# Fitting a nanobody to the exodeoxyribonuclease 7 small subunit

A lone tyrosine is the only aromatic residue in this site on the exodeoxyribonuclease 7 small subunit from Alphaproteobacteria. It sits on a helical surface rich in charged side chains, near the loop that begins the chain.

Target sequence: MTDLGTIEEMSFEQAMAELEKTVNRLESGDTPLDESIRLFEYGSRLKKRCEFTLKAAQEKIEKITLDANGVPEGVEEAPF

Starting nanobody: EVQLVESGGGLVQAGGSLRLSCVASGIDFGNDRVAWYRQPPGNERDWVATILDKTPVDADSVKGRFTVSRDNAKNTLYLQMNSLEPEDTATYYCWDDEGQIWGQGTLVTVSS

Residues are numbered sequentially along each chain, without an antibody numbering scheme. All structures and outcomes here are computed, so experiments might show different effects on binding.

At the start, the nanobody's CDR2 loop lies against that tyrosine, Y42, while CDR1 reaches the target's E18, K21 and T22. Framework residues meet the target around E35 and R38. Each variant is compared with the working design, the best one so far.

## 1. L52I

The binder's L52, in CDR2, rests against the target's L39 and Y42. With isoleucine in its place, the variant ranks worse and is set aside.

The complex cannot be modelled reliably, so there are no new contacts to inspect. Isoleucine is as hydrophobic as leucine but branches closer to the backbone, a shape that may fit poorly with the loop as it now sits.

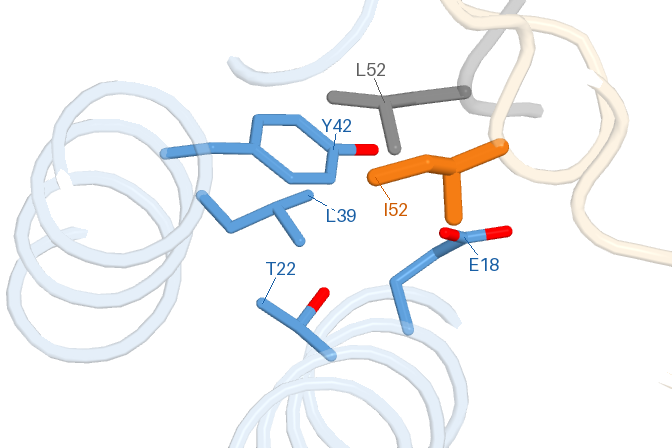
Close-up of L52I with target residues E18, T22, L39 and Y42, showing the old side chain in gray, the new one in orange and the target's residues in blue. In every panel, a dashed line is a polar contact in that particular model; only those that persist from model to model count as bonds in the text.

## 2. A59Y

A59, also in CDR2, only grazes the target's D34. Predicted affinity decreases when it becomes tyrosine, and the starting sequence remains the working design.

The variant's placement is uncertain. A large ring may need more room than this position offers, though no contacts confirm that.

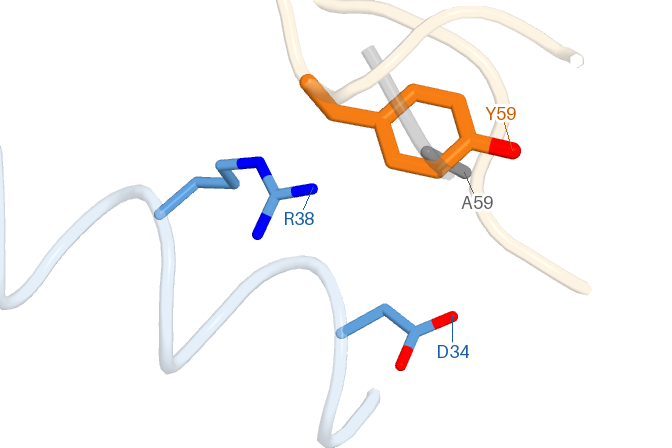
A59Y overlaid on the earlier design's pose, with the target's D34 and R38.

## 3. R33G

R33, in CDR1, forms a salt bridge with the target's E18, hydrogen-bonds to the E18 backbone and to T22, and lies against K21 and T22. The glycine variant ranks worse and is dropped.

No dependable binding arrangement emerges. Glycine has no side chain to supply charge or hydrogen bonds, so the mutation probably removes an anchor.

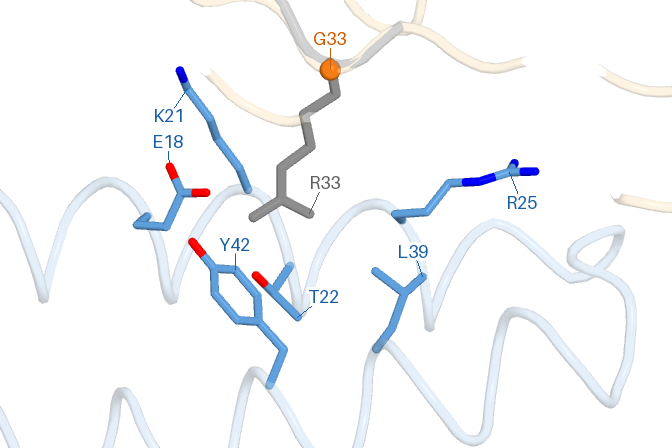
R33G overlaid on the earlier design's pose, with target residues including E18, K21 and T22.

## 4. D53G

The binder's D53 holds a negative charge in CDR2 close to the target's E18, which is also negative. Changing it to glycine increases predicted affinity, and this variant becomes the working design.

G53 only brushes the target's L4 and Y42. Elsewhere, the binder's N31 gains hydrogen bonds to the backbone of target residues T2 and L4 and settles against L4. The binder's Y37 and W47 lose packing against the target's E35 and P32, respectively. Relief of charge repulsion is a likely benefit, and glycine's small size and flexibility may also help the loops settle.

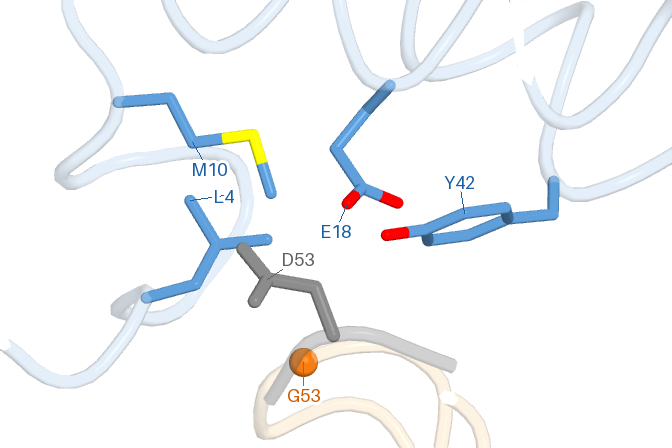
Close-up of D53G with the target's L4, M10, E18 and Y42.

## 5. R33T

Threonine replaces the CDR1 arginine that engages the target's E18, K21 and T22. Predicted affinity decreases sharply, so R33 stays.

The model cannot place this variant with confidence. Threonine can form hydrogen bonds, but it is short and uncharged, and presumably cannot stand in for arginine's reach to E18.

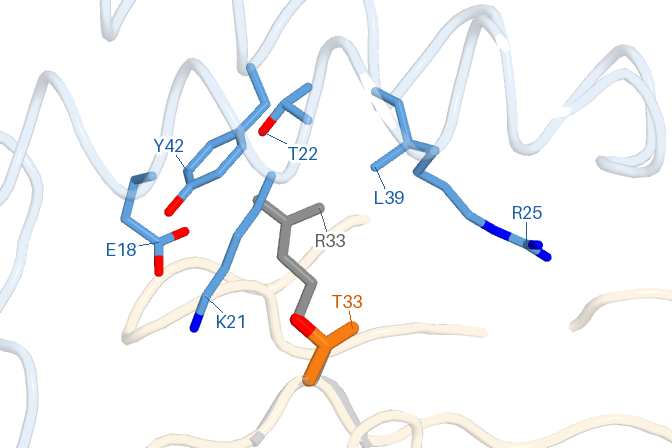
R33T on the earlier design's pose, with the target's E18, K21, T22 and nearby residues.

## 6. L52I

With G53 beside it, the binder's L52 contacts the target's L39 and Y42 and also hydrogen-bonds to Y42 through its backbone. Isoleucine in this setting ranks far worse and is not kept.

Again the binding geometry is unresolved. Branching next to the backbone could disturb that hydrogen bond or the fit against L39.

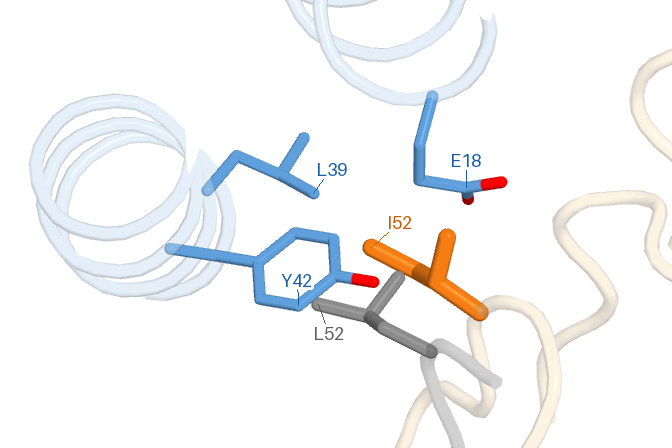
Close-up of L52I with the target's E18, L39 and Y42.

## 7. G53T

G53 makes only glancing contact with the target's L4 and Y42. Putting threonine at this CDR2 position brings a large decrease in predicted affinity, and glycine is retained.

There is no trustworthy model of the complex. Since threonine is neutral, avoiding a negative charge appears insufficient here. The position may also need glycine's small size or backbone freedom.

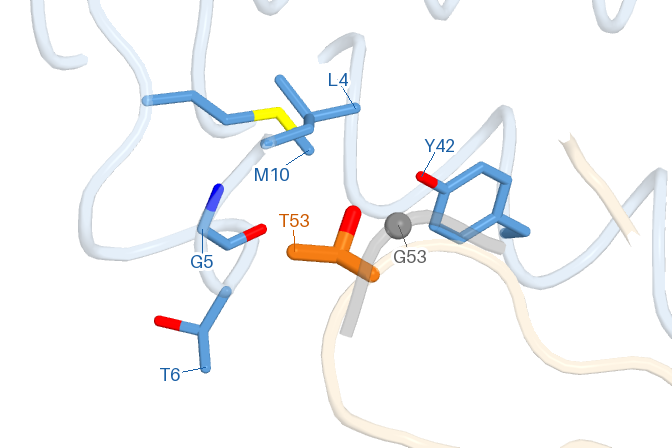
G53T overlaid on the earlier design's pose, with target residues including L4, G5 and Y42.

## 8. N31D

N31, in CDR1, hydrogen-bonds to the backbone of the target's T2 and L4 and lies against D3 and L4. The aspartate variant ranks about the same, leaving the working design unchanged.

D31 keeps the packing and the hydrogen bond to L4, but loses the bond to T2 and brings a like charge near the target's D3. Its close resemblance to asparagine in shape may preserve enough of the fit to make those costs tolerable.

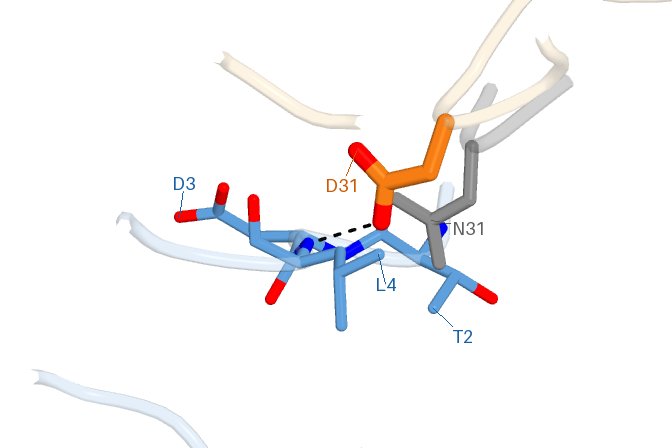
Close-up of N31D with the target's T2, D3 and L4.

## 9. R33L

Leucine takes the place of the binder's R33, which pairs with the target's E18 and runs along K21 and T22. The result ranks far worse and is discarded.

Where this variant would sit is unclear. Leucine can mimic part of arginine's hydrocarbon stem but none of its charged tip, which suggests that packing alone is inadequate here.

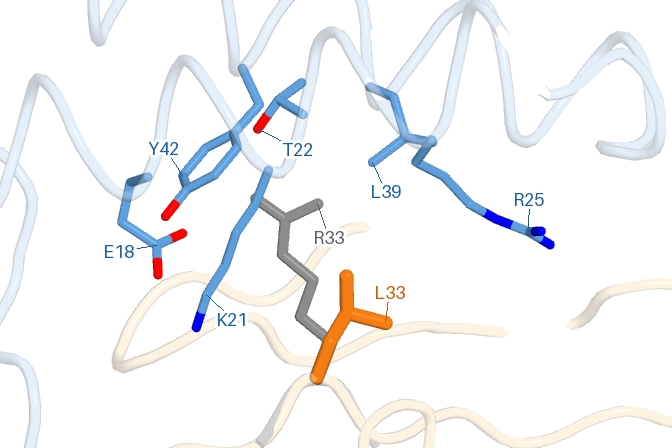
R33L on the earlier design's pose, with the target's E18, K21, T22 and surrounding residues.

## 10. N31S

The binder's N31, which holds the target's N-terminal loop from T2 to L4, becomes serine. Predicted affinity decreases steeply, and asparagine stays.

The prediction yields no reliable arrangement. Serine is polar but shorter than asparagine or aspartate, so it may be unable to reach the target's backbone while also resting against the loop.

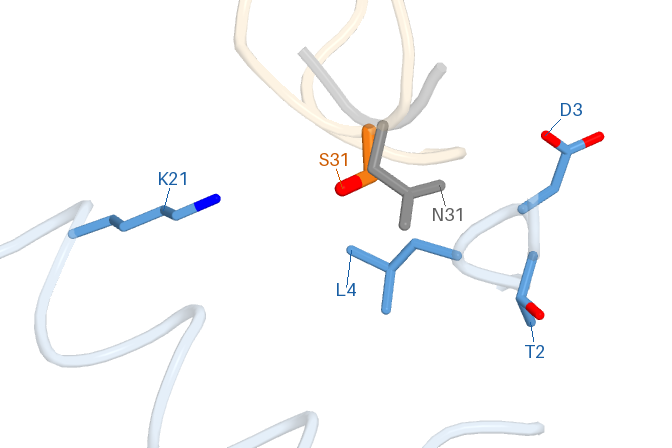
N31S overlaid on the earlier design's pose, with the target's T2, D3, L4 and K21.

## 11. T55A

T55, in CDR2, leans against the target's Y42. Trimmed to alanine, the variant ranks far worse, so the threonine is kept.

Its position on the target is in doubt. Alanine offers the tyrosine less surface and lacks a hydroxyl that might help shape the loop, and either loss could matter.

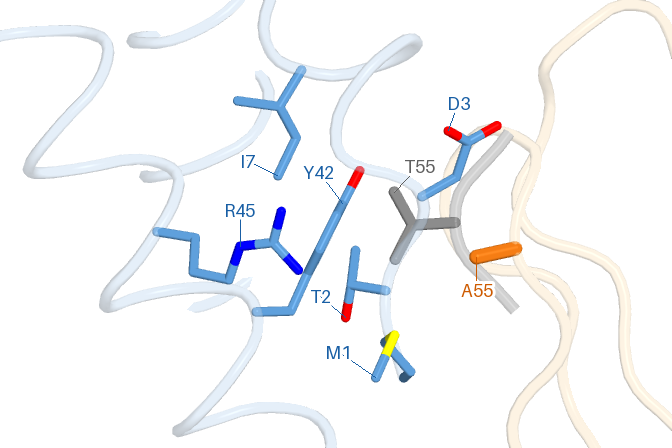
Close-up of T55A with target residues including I7, Y42 and R45.

## 12. V57L

V57, further along CDR2, sits against the target's R38. With leucine here, predicted affinity increases, and the working design now carries D53G+V57L.

L57 contacts both R38 and L39 on the target. The binder's T50 gains a hydrogen bond to the target's E35, and its K54 forms a backbone-to-backbone hydrogen bond with the target's G5. Meanwhile, the binder's L52 gives up its contact with L39 and its hydrogen bond to Y42. The longer side chain probably covers this nonpolar stretch of helix better, with the rest of CDR2 adjusting around it.

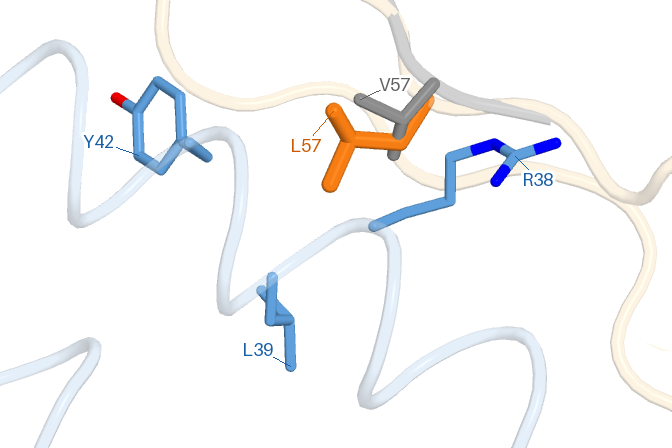
Close-up of V57L with the target's R38, L39 and Y42.

## 13. L52I

In the presence of L57, the binder's L52 touches only the target's Y42. This time the isoleucine variant ranks better and is carried forward as the working design.

I52 keeps the contact with Y42. The binder's L57 shifts from the target's L39 to Y42, and its R33 regains a hydrogen bond to the target's E18 backbone, while the T50 bond to E35 disappears.

The same mutation ranked lower in both backgrounds containing V57. Plausibly, once position 52 no longer has to reach L39, isoleucine's shape becomes useful. The value of a mutation can depend on its neighbours.

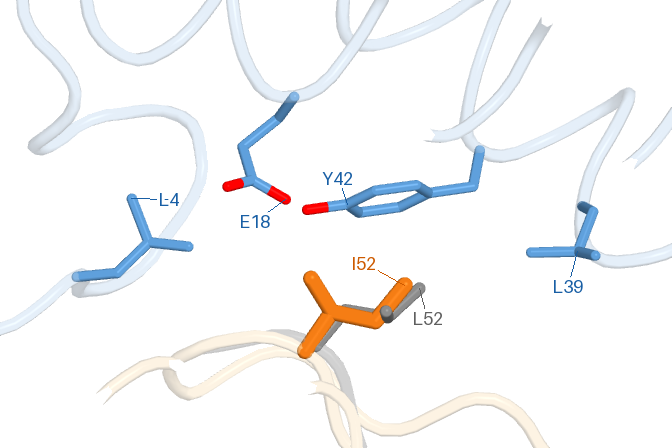
Close-up of L52I with the target's L4, E18, L39 and Y42.

## 14. D58Y

D58, in CDR2, hydrogen-bonds to the target's R38 through its backbone. Tyrosine leaves predicted affinity essentially unchanged and is not adopted.

Y58 merely skims R38, and the binder's T50 recovers its hydrogen bond to the target's E35. These changes may offset each other. Tolerance of such a different side chain suggests that this one contributes little directly.

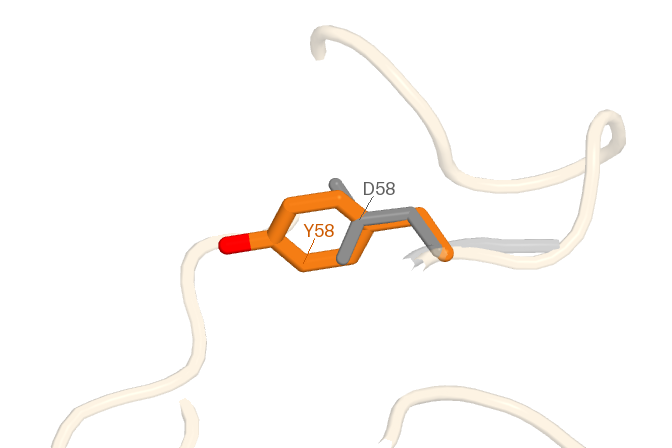
Close-up of D58Y, with no target residue near enough to be drawn.

## 15. R33Y

Tyrosine replaces the binder's R33, with its salt bridge to the target's E18 and its contacts with K21 and T22. This variant ranks worse, and arginine remains.

Y33 lies against the target's R25 and L39 instead. The binder's T50 bonds to the target's E35, and its L57 touches L39 again. These additions apparently cannot replace arginine's polar interactions, in keeping with the glycine, threonine and leucine results.

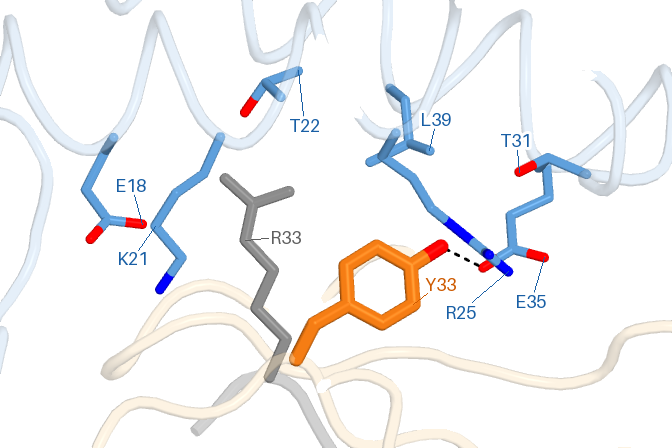
Close-up of R33Y with target residues including E18, T22, R25 and L39.

## 16. N31I

The binder's N31 hydrogen-bonds to the backbone of the target's T2 and L4 and rests on D3 and L4. Isoleucine decreases predicted affinity and is left out.

I31 contacts only D3. The binder's N72 gains packing and a hydrogen bond with that same target residue, but its E98 loses a salt bridge to the target's K21. A nonpolar side chain cannot bond to the exposed backbone, which likely accounts for part of the decrease.

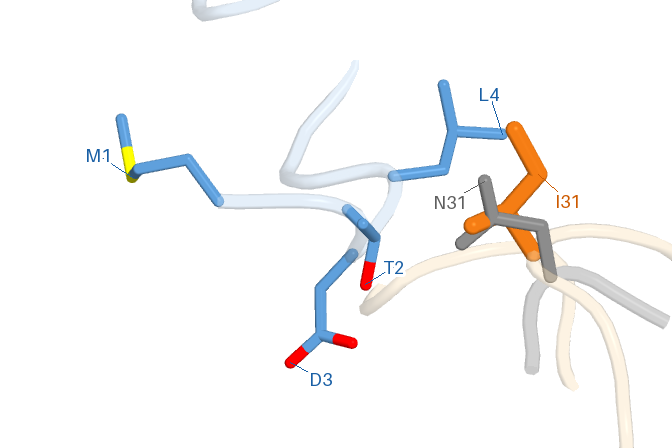
Close-up of N31I with the target's M1, T2, D3 and L4.

## The final design and what the target wants

The best design overall carries L52I+D53G+V57L. It ranks far better than the start, and its predicted interface is moderately confident.

Final nanobody: EVQLVESGGGLVQAGGSLRLSCVASGIDFGNDRVAWYRQPPGNERDWVATIIGKTPLDADSVKGRFTVSRDNAKNTLYLQMNSLEPEDTATYYCWDDEGQIWGQGTLVTVSS

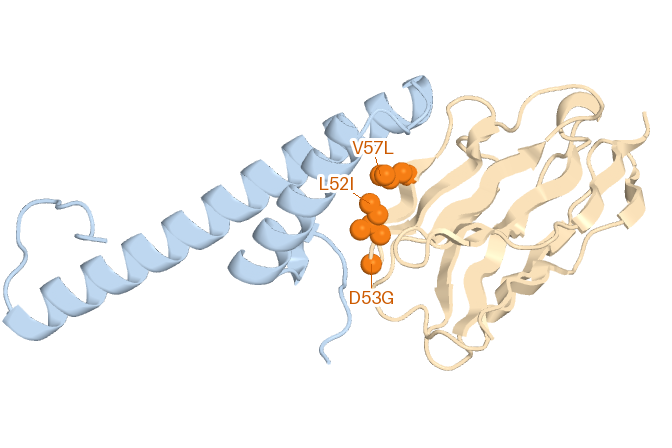
The whole final complex, with the target in pale blue, the binder in pale orange and side chains that differ from the start as orange spheres.

The predictions favor a CDR1 with long-reaching positive charge and well-placed polar groups. Arginine at binder position 33, facing the target's E18 and T22, outranks every replacement tried. Position 31 suits asparagine, or about equally aspartate, for bonding to the backbone of the target's N-terminal loop.

Around the target's Y42, the predictions favor close packing by the binder's I52, T55 and L57, with glycine at 53. The binder's K54 adds a backbone bond to the target's G5, and position 58 accepts either aspartate or tyrosine.

Other modelled contacts go untested by mutation. The binder's Y37 and W47 meet the target around E35, while its D60, D97 and E98 form salt bridges with the target's R38, R25 and K21, respectively.

The predictions argue against replacing the binder's R33, placing serine or isoleucine at 31, aspartate or threonine at 53, alanine at 55, or tyrosine at 59. Isoleucine at 52 is favored only in the background that already has leucine at 57.